User: How does a nanobody grip a surface where positive charges sit among hydrophobic side chains and beside an exposed strand? The target is a DUF2283 domain-containing protein from the Asgard group.

Target: MAKKLYLEYDENASQFREVSSNPDPGCIVAELDEQAEKLTLTVPHDKGMVTKRKAERLARGITRSGHLFNDGGRRGRGYTLEIQGEGGRMPDRLRSSPREVY

Starting nanobody: QVQLAETGGGLVQPGGARTLSCAASESISSFEAMGWYRQAPGKPRELVAEIDIDGYIIYGDSLKGRFTISRDNAANTVNLQMNNLAPEDTALYYCNAERDYGSYAVQYWGQGTQVTVSS

The two are predicted to dock like this:
């Protein structure tokens, strides 16, 4: 059977960590689908833009270099990256700079 | 070993301006992102500004467009121009740099420089 693997982003440690099942809603999660060769990053809408950007950078890093899972297998290299959001409050943007919107 | 050194702090009157600089012991182009955070006593540390390697900039929500972050590759510094300072801007200001390693990142922090806005 094809299985999906899950990584949860730990903001305090600046890293993705392997988890055994799909984490609770409200977490930043990278789902690796080995059969589809796809990494889906879910970022709840109430996360700040810096946190979102950091998680996106590391998710792209997984698609370039892979992630070493606890079983010793490296996975994620060459996967297609899809980024999606979940419900939550978007940060209010300051009037000052269009560069704050990406 | 990465070292970040903040300069430019001090006492400033309300309405004043100040530029903070962060010098790095390695090329600033080697980091995926650099930025400024601040922490006032009894409050959590909060983002002031971040600039990434591609030039993408994010500012903290409370700044109201008064602050500008920039990168100076020739001086090897990341600078924060602060205008129209108010007592609420009084804090210890930290430089931060991030280096990414695939699925994890290492964060580097300076020791901080104090900015005090008041008489």
């Amino acid at each position: 059977m094809a299985k999906k693997l899950y990584l949860e982003y730990d903001e305090n440690a600046s890293q993705f960590r392997e988890v055994s099942s799909n984490p609770d809603p409200g977490c930043i999660v990278a789902e690796l689908d080995e059969q589809a060769e796809k990494l889906t990053l879910t970022v709840p809408h109430d996360k700040g833009m810096v946190t979102k950007r950091k998680a996106e950078r590391l998710a792209r890093g997984i698609t370039r270099s892979g992630h070493l899972f606890n079983d010793g297998g490296r996975r994620g290299r060459g996967y297609t990256l899809e980024i999606q959001g979940e419900g939550g409050r978007m940060p209010d943007r300051l009037r000052s700079s269009p560069r704050e919107v990406y | 070993q990465v070292q970040l050194a903040e300069t430019g702090g001090g006492l400033v009157q309300p309405g004043g301006a100040r530029t903070l600089s962060c010098a790095a012991s390695e090329s600033i182009s080697s980091f995926e992102a650099m930025g400024w955070y601040r922490q006032a006593p009894g409050k959590p540390r909060e983002l002031v500004a971040e600039i990434d390697i591609d030039g993408y900039i994010i500012y903290g929500d409370s700044l109201k467009g008064r602050f500008t972050i920039s990168r100076d590759n020739a001086a090897n510094t990341v600078n924060l121009q602060m205008n129209n300072l108010a007592p609420e801007d009084t804090a210890l200001y930290y430089c931060n740099a991030e280096r990414d390693y695939g699925s994890y990142a290492v964060q580097y922090w300076g020791q901080g420089t104090q900015v005090t806005v008041s008489s």

Model: The structures here are models, so every effect on binding is a prediction, not a measurement. Numbering runs sequentially along each chain, without an antibody scheme.

A target helix displays R53, K54 and R57 among the hydrophobic M49, V50, L58 and I62. The starting binder meets these charges with E50 and D52 in CDR2 and E98 in CDR3, while its S103 and A105 hydrogen-bond to the backbone of the target strand spanning S14 to F16.

User: What happens with A33Y in CDR1 and Y104Q in CDR3?

Model: Predicted affinity falls sharply. Binder A33 only grazes target R57, and Y104 rests against target Q15. The new design has no reliable pose. Tyrosine may crowd the space beside R57, but the changes cannot be separated.

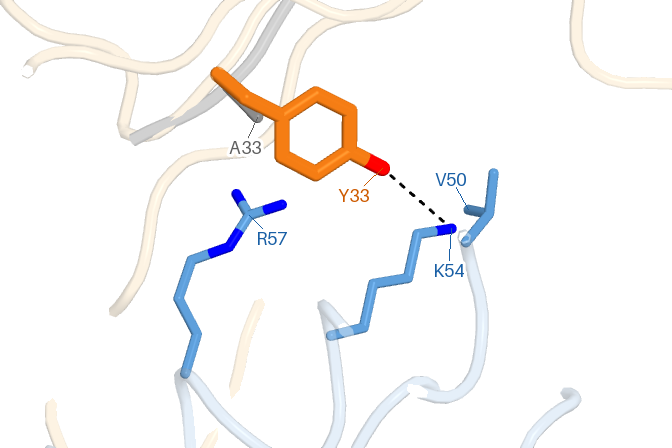
A33Y near target V50, K54 and R57, with the old side chain gray, the new one orange and target residues blue. Only one of the repeated predictions is pictured each time, with dashes for its possible hydrogen bonds; the text counts only contacts that most of the models share.

User: And S103N with Y104T, both in CDR3?

Model: This design badly underperforms in silico. Binder S103 pairs its backbone with target F16, nestles against I62 and H67, and hydrogen-bonds to H67. With this residue and its neighbor replaced, no convincing complex emerges. Asparagine may be too large for the niche, though threonine could contribute.

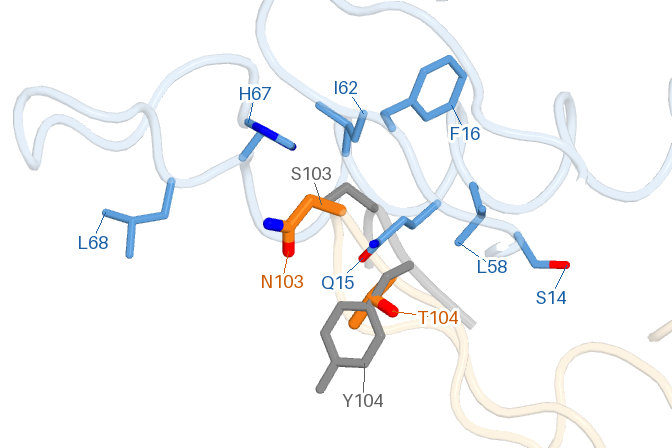
S103N and Y104T near target Q15, F16, I62 and H67.

User: What about I57Y in CDR2 with S103W?

Model: Again predicted affinity falls steeply, and the pose is uncertain. Binder I57 has no lasting target contact to lose, so suspicion rests on fitting tryptophan's large ring where serine meets target I62 and H67.

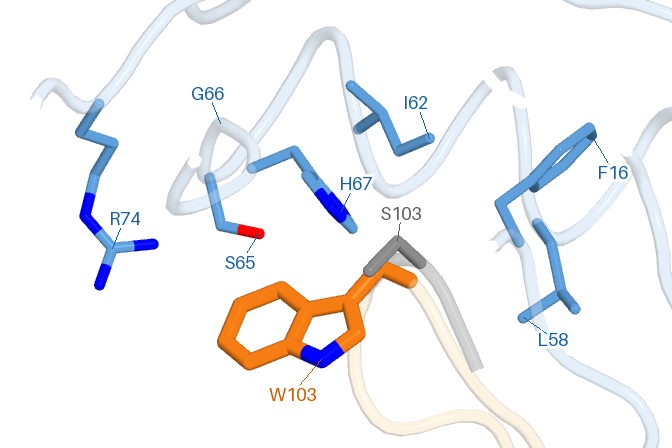
S103W near target F16, I62 and H67.

User: How does N96E in CDR3 fare?

Model: It outperforms the start in silico and becomes the current lead. Binder N96 brushes target K54, whereas E96 makes no persistent contact. Elsewhere, binder E32 settles against target R57, and E50 loses its salt bridge to it. Extra negative charge may suit this positive face, but the contacts give no clear explanation.

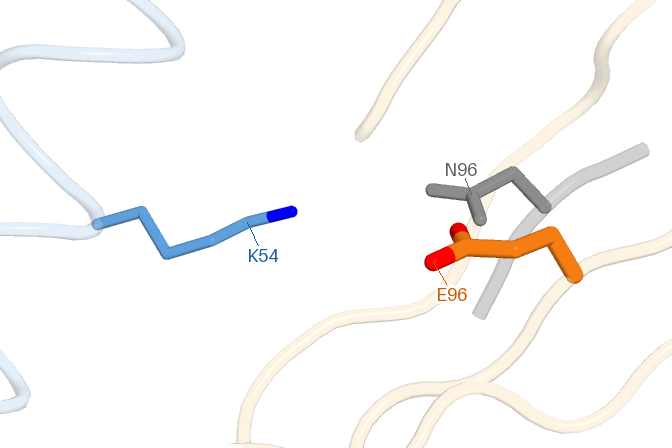
N96E near target K54.

User: Suppose that lead takes Y59F in CDR2 and S103Y.

Model: Predicted affinity falls far, with no dependable pose. Binder Y59 lies against target Y102, and phenylalanine removes only its hydroxyl. Replacing S103 is the more drastic change, probably crowding its niche by target I62 and H67.

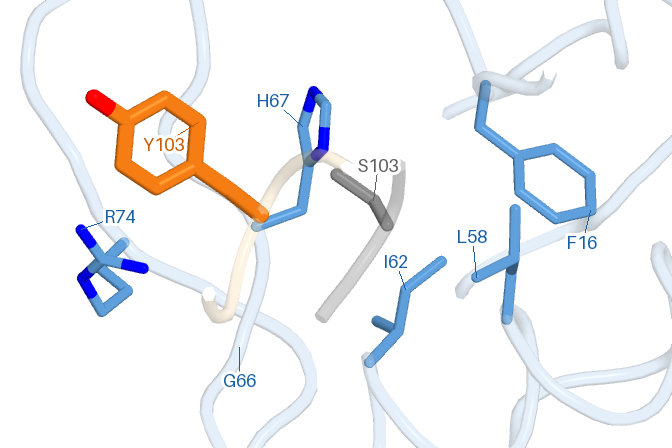
S103Y, laid onto the earlier design's pose, near target F16, I62 and H67.

User: What does A33L do alone?

Model: It underperforms the current lead in silico by a wide margin. Leucine, like alanine, scarcely reaches target R57, and neighboring binder E32 loses its packing there. The contacts explain little of so large a drop, though added bulk may disturb CDR1.

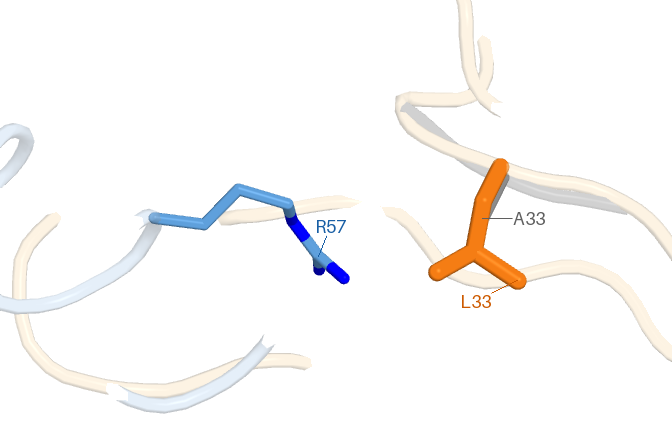
A33L near target R57.

User: And D100R in CDR3?

Model: A large fall in predicted affinity follows. In the current lead, binder D100 forms a salt bridge with target R57 and leans on L58. Arginine yields no trustworthy pose, plausibly because it turns attraction to R57 into repulsion.

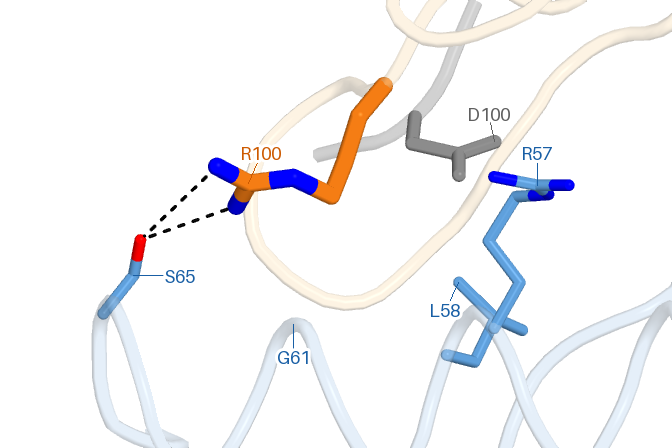
D100R near target R57, L58, G61 and S65.

User: What comes of D52E in CDR2 with Y104S?

Model: Predicted affinity rises, and both changes enter the current lead. Binder E52 keeps the salt bridge with target R53 and now also packs against it, as its longer side chain might allow. S104 still contacts target Q15, so that contact needs no aromatic ring. Binder E98 also gains packing on target K54. Neither change can claim the gain alone.

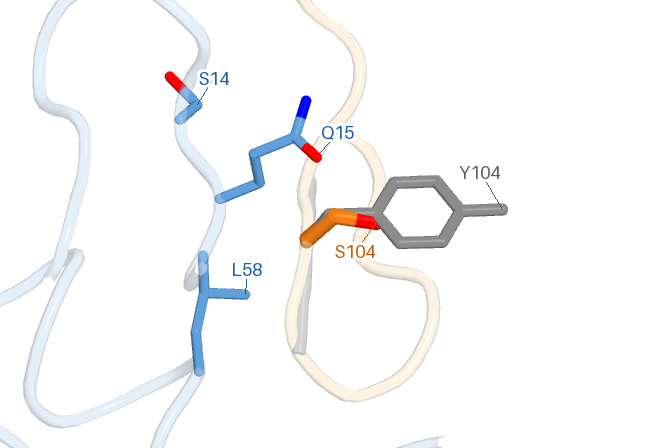
Y104S near target S14, Q15 and L58.

User: How about G55R in CDR2 with E98P in CDR3?

Model: The pair heavily underperforms in silico. Binder E98 forms salt bridges with target K54 and R57. Proline merely rests against R57, and the pose moves. Position 55 has no stable contact as glycine or arginine. Losing the acid is a likely cause, although proline's rigidity or the added positive charge could matter too.

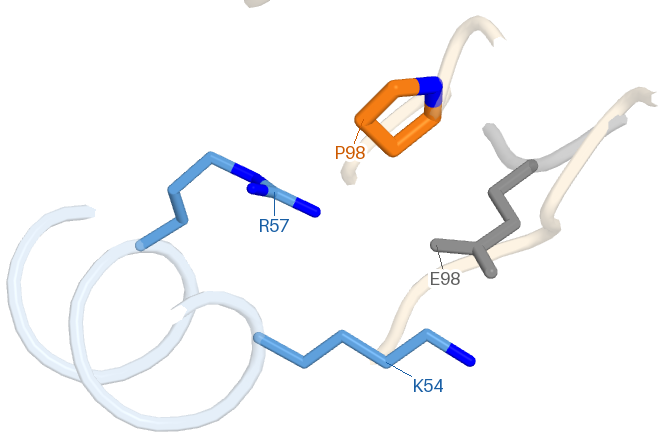
E98P near target K54 and R57.

User: What if Y56F in CDR2 accompanies the reversal E96N?

Model: Predicted affinity holds about level, and the current lead stays. Binder F56 lies against target R53 as tyrosine does, and N96 again skims K54. Binder E52 gains a salt bridge with target R57, and Q107 a hydrogen bond to S14. In this combination, the acid at 96 appears dispensable.

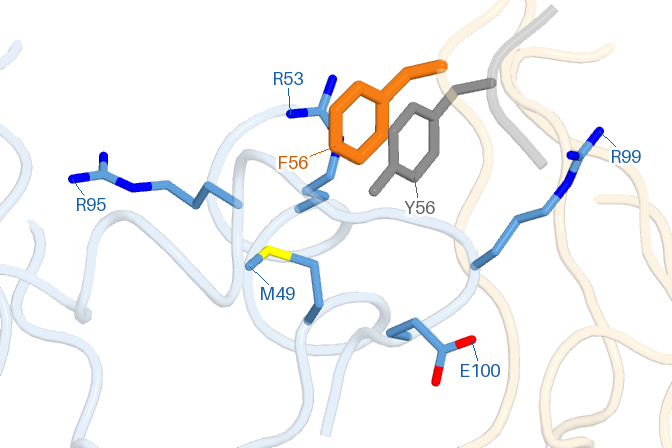
Y56F near target M49, R53 and R99.

User: And Y56F with Q107K in CDR3?

Model: Here predicted affinity falls. The binder's ring still meets target R53. Binder Q107 lightly touches target S14 and K54, and lysine puts a positive charge close to K54, making repulsion the likelier explanation.

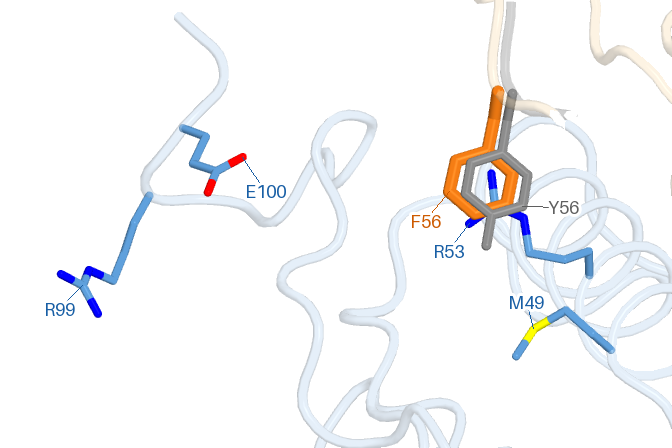
Y56F near target M49, R53, R99 and E100.

User: What does A105L in CDR3 do?

Model: It severely underperforms in silico. Binder A105 pairs its backbone with target S14 and sits against L58. With leucine in this design, the pose cannot be placed confidently, so no contacts are available to explain the loss.

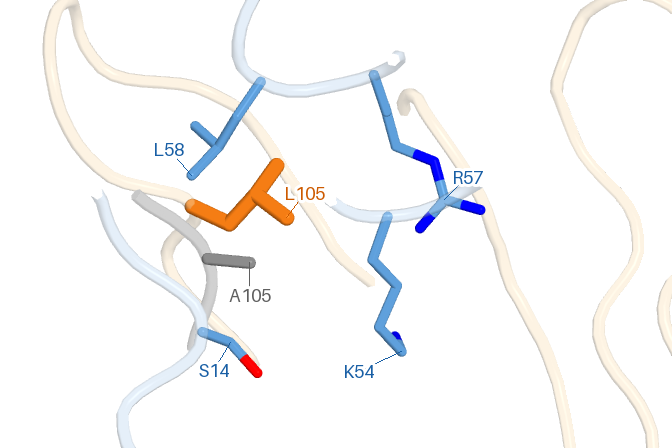
A105L near target S14, K54, R57 and L58.

User: And E50T together with A105L?

Model: This design outperforms the current lead in silico and replaces it. Binder L105 retains the backbone bond to target S14 and packs against S14, K54 and L58, while binder E98 loses its packing on K54. Position 50 only grazes target V50 before and after.

E50T is all that separates this design from the previous one, so leucine's effect depends on its surroundings. A shorter, neutral residue at 50 might let the interface adjust, but the contacts do not show how, and E50T is untested without leucine.

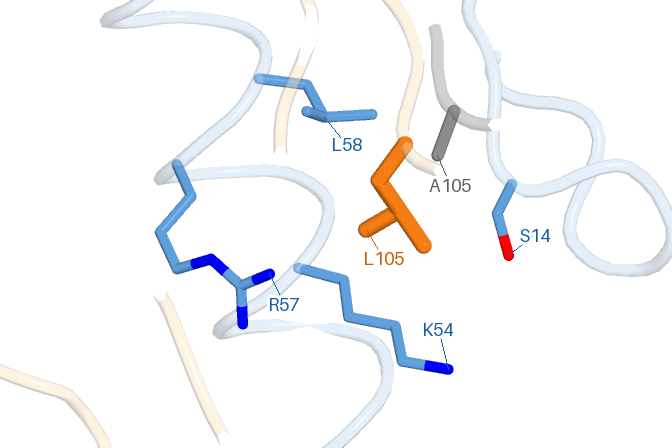
A105L near target S14, K54, R57 and L58.

User: How does D100N fare on that lead?

Model: Predicted affinity falls dramatically. Binder N100 still packs against target L58, but trades the R57 salt bridge for a hydrogen bond to that residue's backbone. Since asparagine nearly matches aspartate in shape, this and D100R suggest the negative charge is what matters.

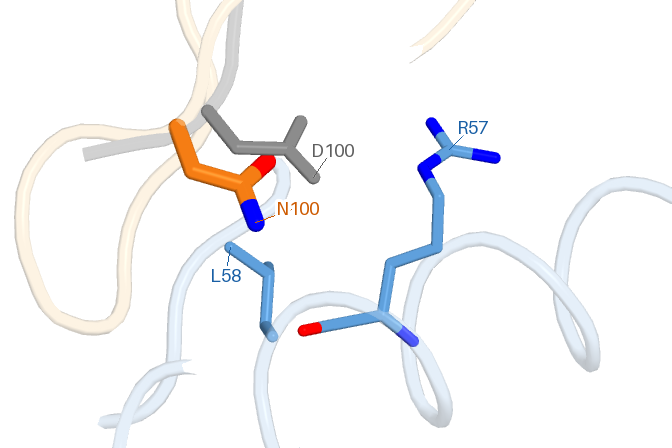
D100N near target R57 and L58.

User: What about Y56F by itself?

Model: It roughly ties the current lead in silico and is not kept. Binder F56 preserves the packing on target R53 and also reaches target R99. The tyrosine hydroxyl seems to add little.

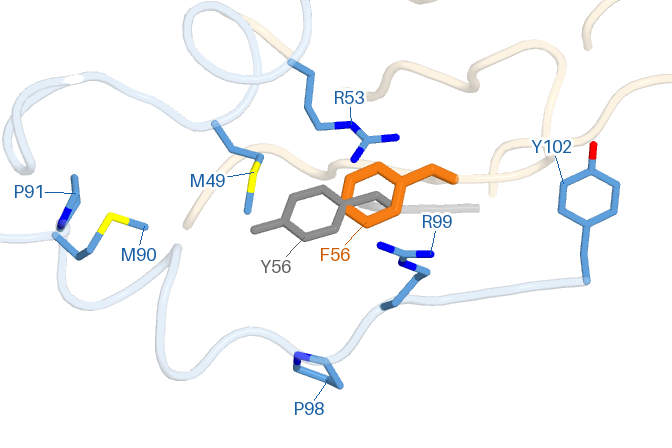
Y56F near target M49, R53 and R99.

User: And Y59W with S103L?

Model: Predicted affinity falls a long way. In the current lead, binder position 59 has no consistent target contact, and tryptophan adds none. L103 loses serine's contacts with target F16, I62 and H67, and just brushes Q15. The pose shifts, breaking the salt bridges from binder D54 to target R53 and from E98 to K54, along with S104's contact with Q15. Leucine probably fits the serine niche poorly, though Y59W may share responsibility.

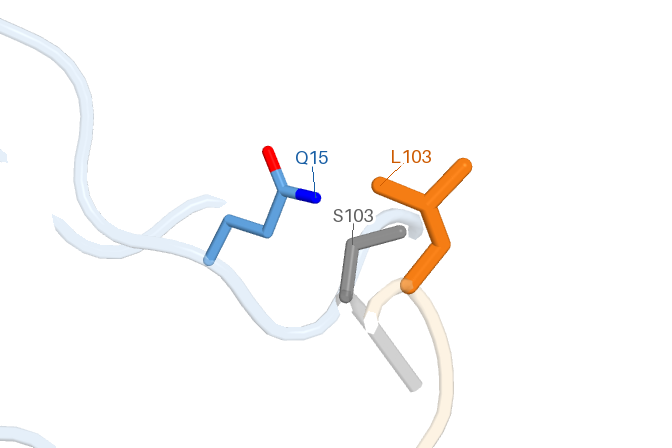
S103L near target Q15, with the old binder laid onto the new pose.

User: Which design comes out best?

Model: The one carrying E50T, D52E, N96E, Y104S and A105L. It far outperforms the start in silico, with a confidently modeled interface.

Final nanobody: QVQLAETGGGLVQPGGARTLSCAASESISSFEAMGWYRQAPGKPRELVATIEIDGYIIYGDSLKGRFTISRDNAANTVNLQMNNLAPEDTALYYCEAERDYGSSLVQYWGQGTQVTVSS

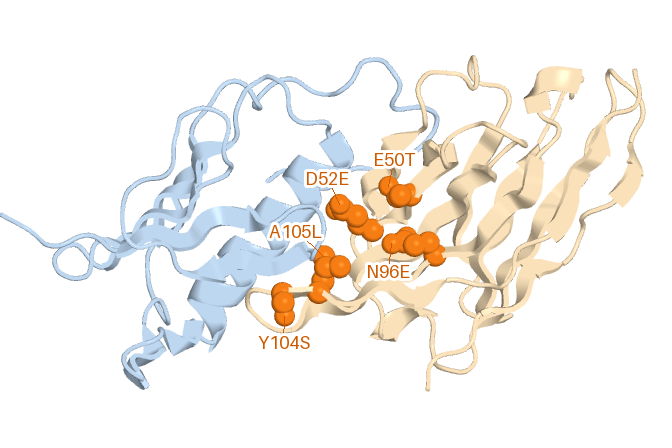
The final complex, with the target pale blue, the binder pale orange and side chains that differ from the start as orange spheres.

User: So what does this target want from a binder?

Model: The predictions favor acids facing its positive helix: binder E52 and D54 at target R53, E98 at K54 and R57, and D100 at R57. The evidence is cleanest for D100. An aromatic ring at binder position 56, tyrosine or phenylalanine, lies against R53, while binder I58 and framework L47 cover the hydrophobic patch at target M49 and V50.

Along the strand, they favor binder S103 and L105 pairing with the backbone of target F16 and S14, with a serine sufficient between them. Leucine at 105 covers target L58, but helps only in the design that also has T50.

They disfavor enlarging binder A33, removing the acids at 98 or 100, and adding positive charge near target K54 or R57. Every design with a larger residue at 103 also fares much worse in silico. Each includes another change, but the pattern favors keeping a small serine against target I62 and H67.